The target is a YolD-like family protein: MMDHQLDLSKVRDRGNKKWVAMMLPEHLKLIRSYSEEQTKVPRPILNEWDLEAIEETINIANKRKCDVTIKMWRDGEFILRGGIIQNVDLKNRTIEVDDPFGLHNYNLDLIVDVTVLE

The starting nanobody, numbered sequentially along its chain: QVKLEESGGGSVQAGGSLRLSCAASGHIIKIQDYGWFRQVPGKEREGVARIEVPDGDTWYADSVRDRFTISQDNAKNTVYLQMNSLKLEDTAIYYCTLLIERYGRPPRVVWVWGQGTQVTVSS

Modelled complex:
């Protein structure tokens, strides 16, 4: 049963095996870093479908000028920002969002989810 | 379900100082940002200062930069605005605002506004 496995877009999806590396017997210095991160969440892994869905949502929200909540991952925590998308700059990989304090640019590479508030 | 209470407003002579406080109460999951706006009657509200809770990053309107300082005590859900070297043009109603996380899947954020406190600067 090999015919459904030849999708080249999926060959490069995986696979983070960093949990295996946590079992290295000779070095315990990483335990200090792990202990300090117990309140942090790991960076989400987004597959190509997740990224396409986010991009489509951004484009729809930008055309409709509706309020969105933008979920970003930064330094071990999720950050939520709200507003109306004004522009998408693919060259600089940012989106421009208007909120009560004016226009703000957010890094597309940090965005893990976009929700339309309507 | 979230209630904001501003305090510390009042009248002061030009060059003086005031410290505004805003405490949030009610059902609060997480505060993402604190901020202050002001409004002169007949004009649009304008942003004054903003502080981002995780990093402490601040923003100030050009008209108040170096004179006003925003700070927060997130353990008390409270934001402050220290206003120094006050000018006549600082006379306005000052509003605190918070960007808060609401329950839901996916989670959503909304700006919540206080009722405002009057600041009057006289010569």
């Amino acid at each position: 049963m090999m015919d459904h496995q030849l999708d080249l877009s999926k060959v490069r999806d995986r696979g983070n095996k960093k949990w295996v590396a946590m079992m290295l017997p000779e070095h315990l210095k990483l335990i200090r870093s792990y202990s300090e991160e117990q309140t942090k969440v790991p960076r989400p892994i987004l597959n190509e479908w997740d990224l396409e869905a986010i991009e489509e949502t951004i484009n729809i929200a930008n055309k409709r000028k509706c309020d969105v909540t933008i979920k970003m991952w930064r330094d071990g925590e999720f950050i939520l920002r709200g507003g109306i998308i004004q522009n998408v700059d693919l060259k600089n990989r940012t989106i421009e969002v208007d909120d009560p304090f004016g226009l703000h640019n957010y890094n597309l590479d940090l965005i893990v989810d976009v929700t339309v508030l309507e | 379900q979230v209630k904001l209470e501003e305090s510390g407003g009042g009248s002061v002579q030009a060059g003086g100082s005031l410290r505004l406080s805003c405490a949030a109460s009610g059902h609060i999951i997480k505060i993402q940002d604190y901020g202050w706006f002001r409004q002169v009657p007949g004009k649009e509200r304008e942003g004054v200062a903003r502080i981002e809770v995780p990093d402490g990053d601040t923003w100030y309107a050009d008209s108040v930069r170096d004179r006003f300082t925003i700070s927060q005590d997130n353990a008390k859900n409270t934001v402050y605005l220290q206003m120094n070297s006050l000018k006549l043009e600082d006379t306005a109603i000052y509003y605190c605002t918070l960007l808060i996380e609401r329950y839901g899947r996916p989670p959503r954020v909304v700006w919540v506004w206080g009722q405002g406190t009057q600041v009057t600067v006289s010569s």

All structures and outcomes here are computed rather than measured, so real binding may differ.

What happens with the binder substitutions R50I and L99M? In CDR2, R50 forms a salt bridge with target D99, hydrogen-bonds to H104 and rests on F101, near the like-charged R81. In CDR3, L99 lies against target R81.

Prediction: The variant scores below the starting design, which remains the incumbent. The binder shifts, I50 retains only target F101, and M99 still meets target R81. Losing polar contacts may contribute, but neither substitution is tested alone.

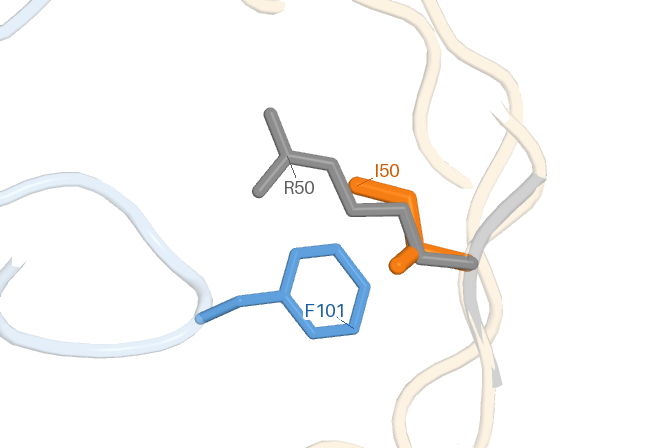
R50I beside target F101, the old binder overlaid on the new pose, with the old side chain gray, the new orange and the target blue. Each close-up shows one of several predicted models, with close polar atoms joined by dashes; the description keeps to bonds found in a majority of the models.

What about P106L and V109L in CDR3? P106 touches target T115, while V109 sits among target T69, L80 and R81, its backbone hydrogen-bonded to T69.

Prediction: The modelled interface deteriorates sharply, leaving no reliable placement. Leucine may crowd position 109, or the loop may need proline's stiffness.

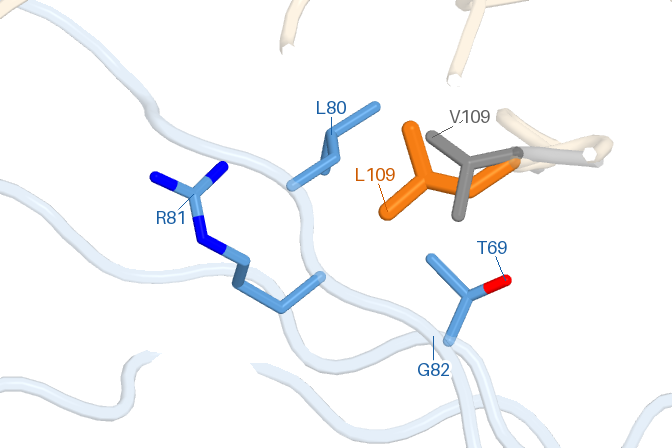
V109L overlaid on the earlier pose, with target T69, L80, R81 and G82.

How do K30F and R50V fare? K30, in CDR1, hydrogen-bonds to the backbone of target F78, and R50 reaches target D99, F101 and H104.

Prediction: This variant scores far below the incumbent and cannot be docked with confidence. Both substitutions remove a positive charge and hydrogen-bond donors, a possible cause.

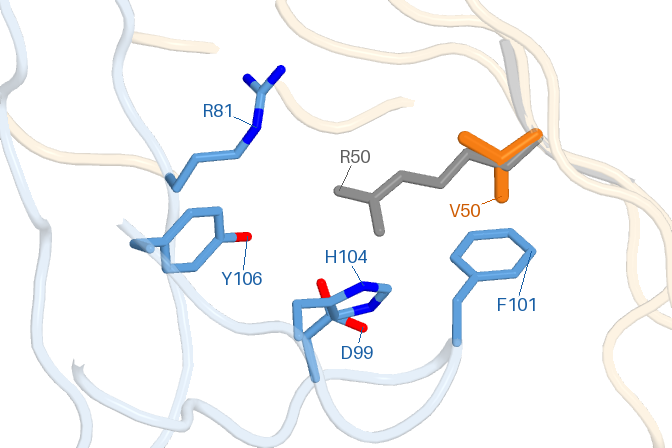
R50V overlaid on the earlier pose, with target R81, D99, F101 and H104.

What follows from Q32F and G35D in CDR1? Q32 touches target L80 and hydrogen-bonds to its backbone, while G35 grazes target F101.

Prediction: Binding is predicted to be much worse, and the binder's position becomes uncertain. A charged side chain replacing glycine near the target's hydrophobic F101 is a plausible suspect.

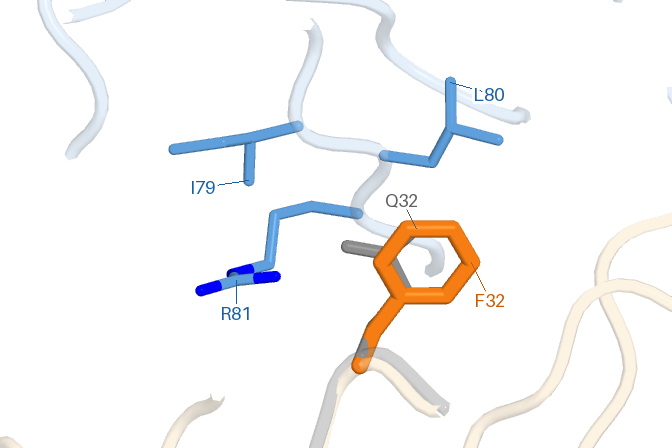
Q32F overlaid on the earlier pose, with target I79, L80 and R81.

And P54S alone, where the CDR2 proline only brushes target E77?

Prediction: The variant outperforms the starting design in silico and becomes the incumbent. S54 hydrogen-bonds to target R74, which proline's side chain cannot do, and this probably explains the gain. Binder R50 loses its links to target D99 and H104, so these appear dispensable.

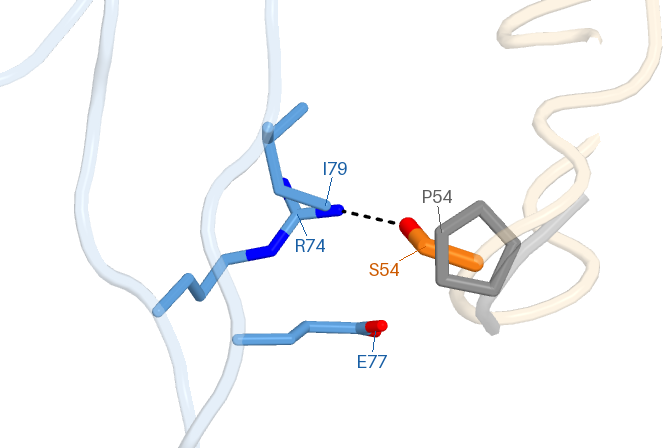
P54S with target R74, E77 and I79.

What do V109A and V110R do in CDR3? V109 contacts target T69, L80 and R81, whereas V110 has no consistent partner.

Prediction: The modelled interface improves, and both substitutions carry forward. A109 keeps the backbone bond to target T69 and the contact with L80, while R110 lies against target L117. Binder R108 now reaches target T115, and binder W111 hydrogen-bonds to the backbone of target G82. Alanine may let the loop settle closer, arginine's long stem may add packing, or both.

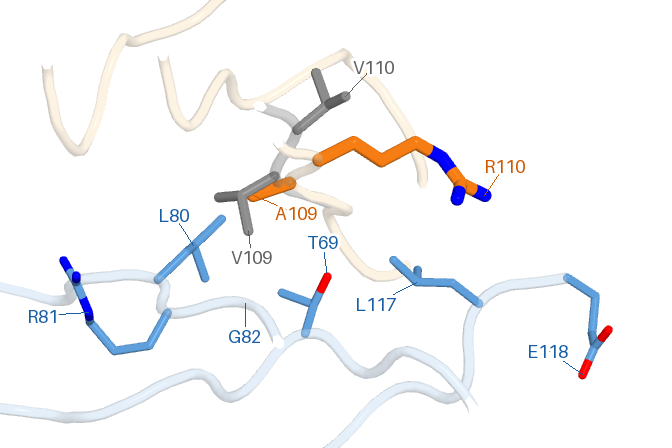
V109A and V110R with target T69, L80, G82 and L117.

Where do Y103I and P107G lead? In CDR3, Y103 makes no lasting target contact, and P107 skims target T69, L80 and T115.

Prediction: The variant scores about level with the incumbent, which stays. The new residues engage as little as the old, the likely reason, although binder P106 loses target T115.

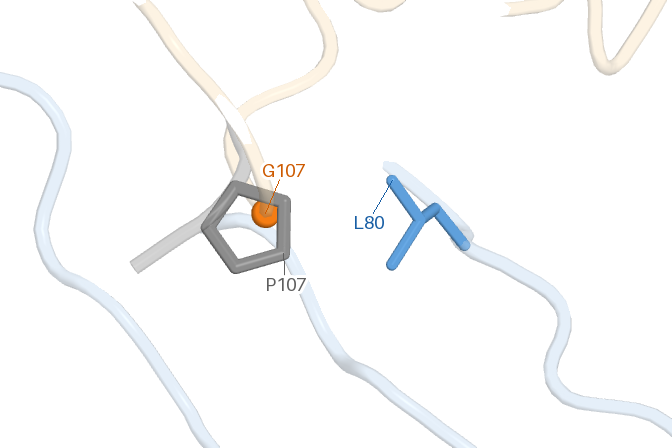
P107G beside target L80.

What of Q32Y with V53S? Q32 meets target L80 through packing and a bond to its backbone, while V53, in CDR2, has no steady partner.

Prediction: The variant is predicted to bind better and takes over as incumbent. Y32 gives up the hydrogen bond but covers both target I79 and L80, and binder D33 now lies near the like-charged target D99. An aromatic ring plausibly suits this hydrophobic patch, though S53, still out of contact, could help indirectly.

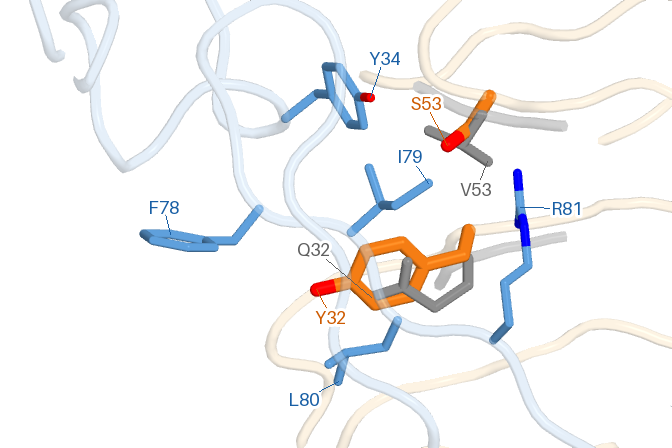
Q32Y and V53S with target Y34, F78, I79, L80 and R81.

What comes of K30R, given that this CDR1 lysine now only grazes target E77 and F78?

Prediction: Expected binding hardly changes, and lysine stays. R30 forms a salt bridge with target E77, but binder D55 loses its bridge to target R74, so the two may cancel.

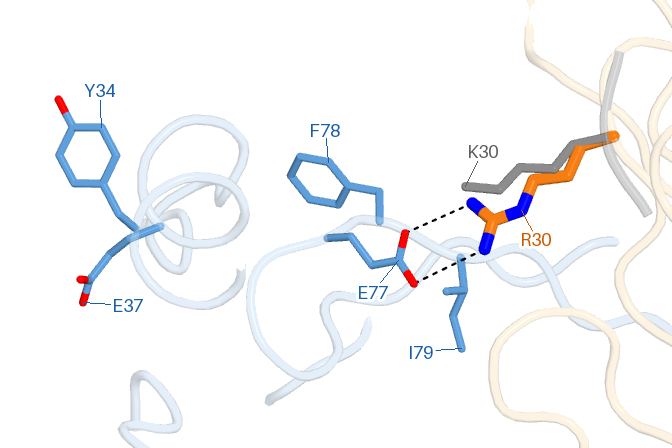
K30R with target E77, F78 and I79.

How does P107G behave by itself, with the proline still at the fringe of target T69, L80 and T115?

Prediction: It roughly ties with the incumbent in silico and is not kept. G107 remains peripheral, binder R108 bonds to the backbone of target V116, and binder P106 loses target T115. Proline seems optional at 107.

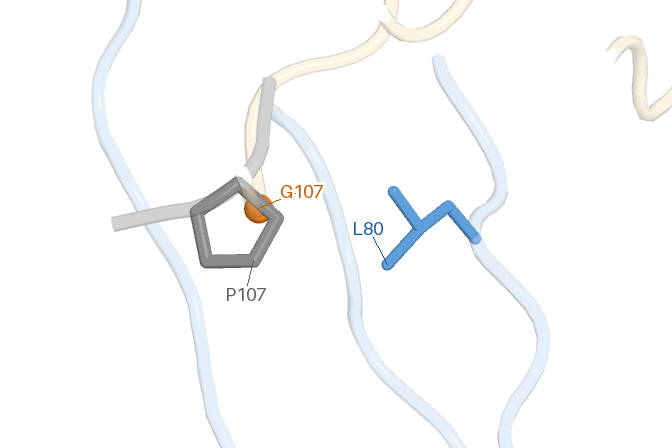
P107G next to target L80.

What about L99F, where the CDR3 leucine leans on target R81?

Prediction: The variant scores about the same, so leucine remains. F99 spans target L80, R81 and G82, but binder R108 loses target T115 and binder W111 loses its bond to target G82. The larger ring may gain its contacts at its neighbours' expense.

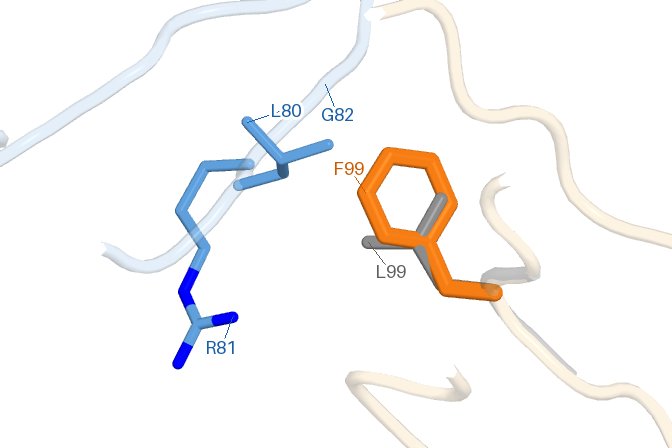
L99F with target L80, R81 and G82.

What happens with R108F and R110L? Both CDR3 arginines rest on target L117, and R108 also touches target T115.

Prediction: The variant underperforms badly in silico, with no dependable binding geometry. Hydrophobic replacements look reasonable beside a leucine, but this edge may favor positive charge, since target D67 and E118 lie nearby.

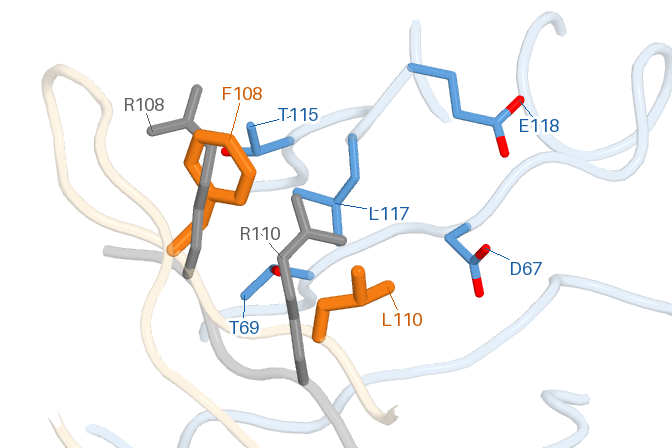
R108F and R110L overlaid on the earlier pose, with target D67, T115, L117 and E118.

How about D33E with A109T? D33, in CDR1, forms a salt bridge with target R81 near D99. A109 touches target L80 and bonds through its backbone to target T69.

Prediction: The pair scores below the incumbent. E33 keeps the bridge and T109 adds a hydrogen bond to target T69, yet binder R110 and W111 lose target L117 and G82 respectively. Both contacts arrived with V109A and V110R, suggesting that extra bulk disturbs that fit.

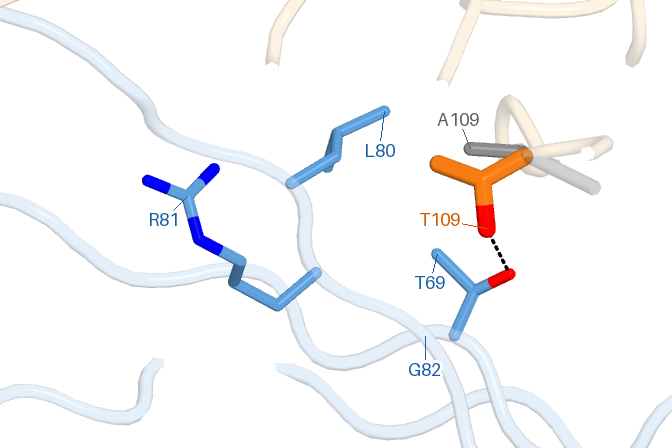
A109T with target T69, L80, R81 and G82.

What do I31E and D55Y bring? I31, in CDR1, has no regular target contact, while D55, in CDR2, pairs with target R74.

Prediction: The modelled interface deteriorates. The binder shifts, Y55 merely brushes target E77, and Y32 leaves target I79 and L80, although framework R45 picks up target D98, D99 and P100. The lost salt bridge may have helped orient the binder, but I31E could share responsibility.

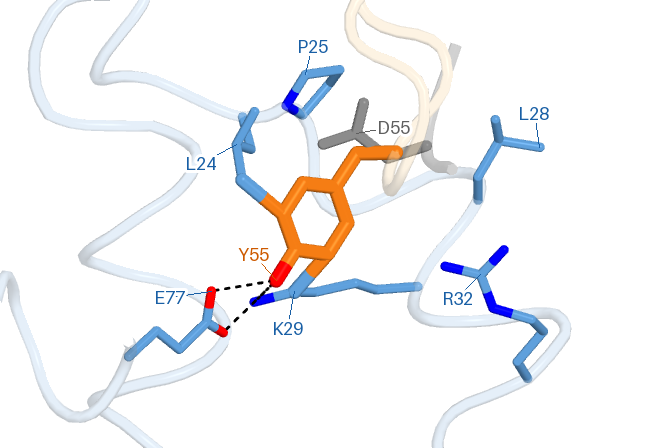
D55Y with target L28, K29, R32 and E77, the old binder overlaid on the new pose.

And D33W alone, replacing the aspartate that pairs with target R81 close to D99?

Prediction: Binding is predicted to be far worse, and no convincing complex emerges. Tryptophan cannot form the salt bridge and is probably too large here, outweighing any relief from charge repulsion.

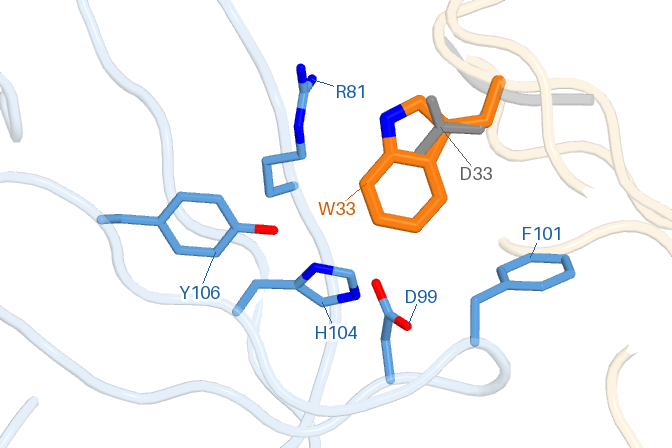
D33W overlaid on the earlier pose, with target R81, D99 and F101.

What if K30R is combined with R108Q? K30 lightly touches target E77 and F78, and R108 lies on target T115 and L117.

Prediction: The variant is about even with the incumbent and is set aside. R30 again bridges to target E77, but binder S54 loses target R74, and Q108 holds only target L117. Gains and losses seem to balance, and charge at 108 appears unnecessary in this setting.

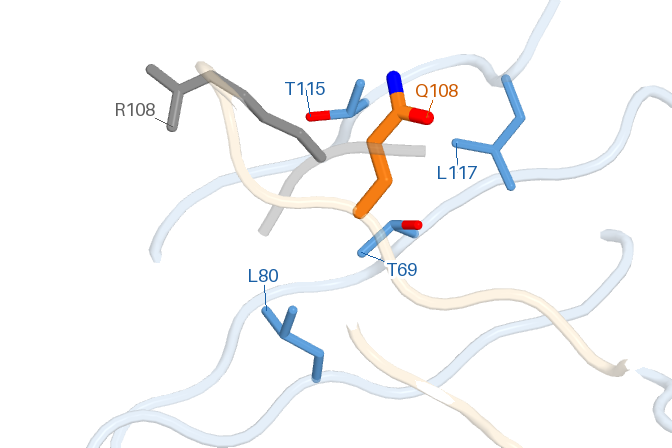
R108Q with target T69, L80, T115 and L117.

What results from Y32R and T97L? Y32 covers target I79 and L80, and T97, in CDR3, touches target F101.

Prediction: The variant underperforms the incumbent in silico. R32 keeps target L80 and bonds to the backbone of F78 but loses I79, while L97 contacts target P100 and F101. Lost aromatic packing or crowding at 97 could be responsible.

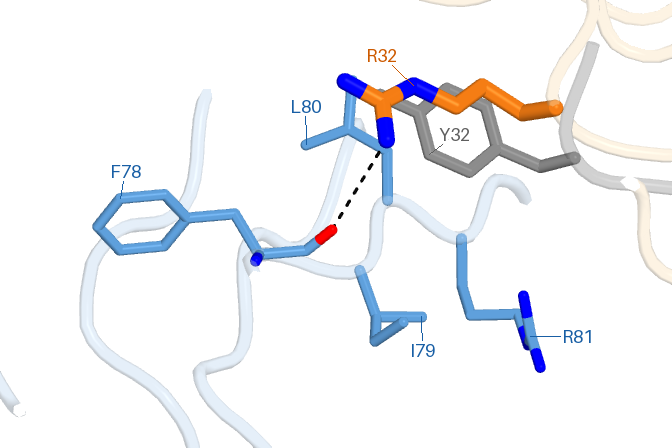
Y32R with target F78, I79, L80 and R81.

The best design overall carries Q32Y, V53S, P54S, V109A and V110R. Its interface is confidently modelled, and it is predicted to bind far better than the start.

Its sequence: QVKLEESGGGSVQAGGSLRLSCAASGHIIKIYDYGWFRQVPGKEREGVARIESSDGDTWYADSVRDRFTISQDNAKNTVYLQMNSLKLEDTAIYYCTLLIERYGRPPRARWVWGQGTQVTVSS

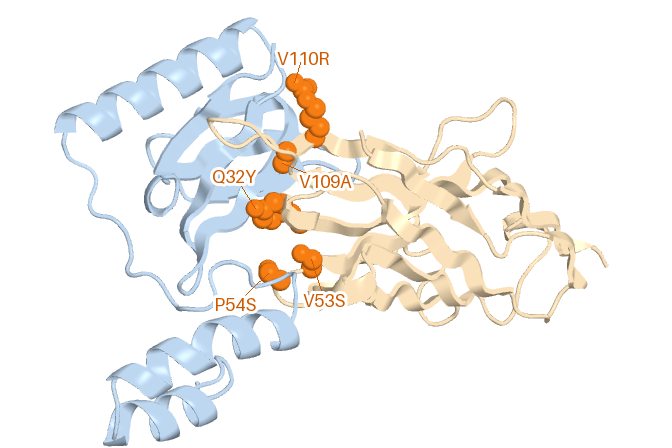
The final complex, target pale blue and binder pale orange, with substituted side chains as orange spheres.

What, then, does this target want? The predictions favor acidic and polar partners for its arginines: binder D33 for target R81, and binder E52, S54 and D55 for target R74. They also favor aromatics on its hydrophobic patches, with binder F37, W59, W111 and W113 around the target's P100 and F101 loop, and binder Y32 over target I79 and L80. In CDR3, the preferred combination is a small residue at 109, its backbone bonded to target T69, and arginine at 110 against target L117.

The clearest thing to avoid is tryptophan at binder position 33. Paired substitutions also caution against hydrophobic replacements at 50, at 55, or at 108 and 110 together, as well as charge at 35 and bulk at 109. Arginine at 30, phenylalanine at 99 and glycine at 107 are tolerated without predicted gain, each trading one contact for another.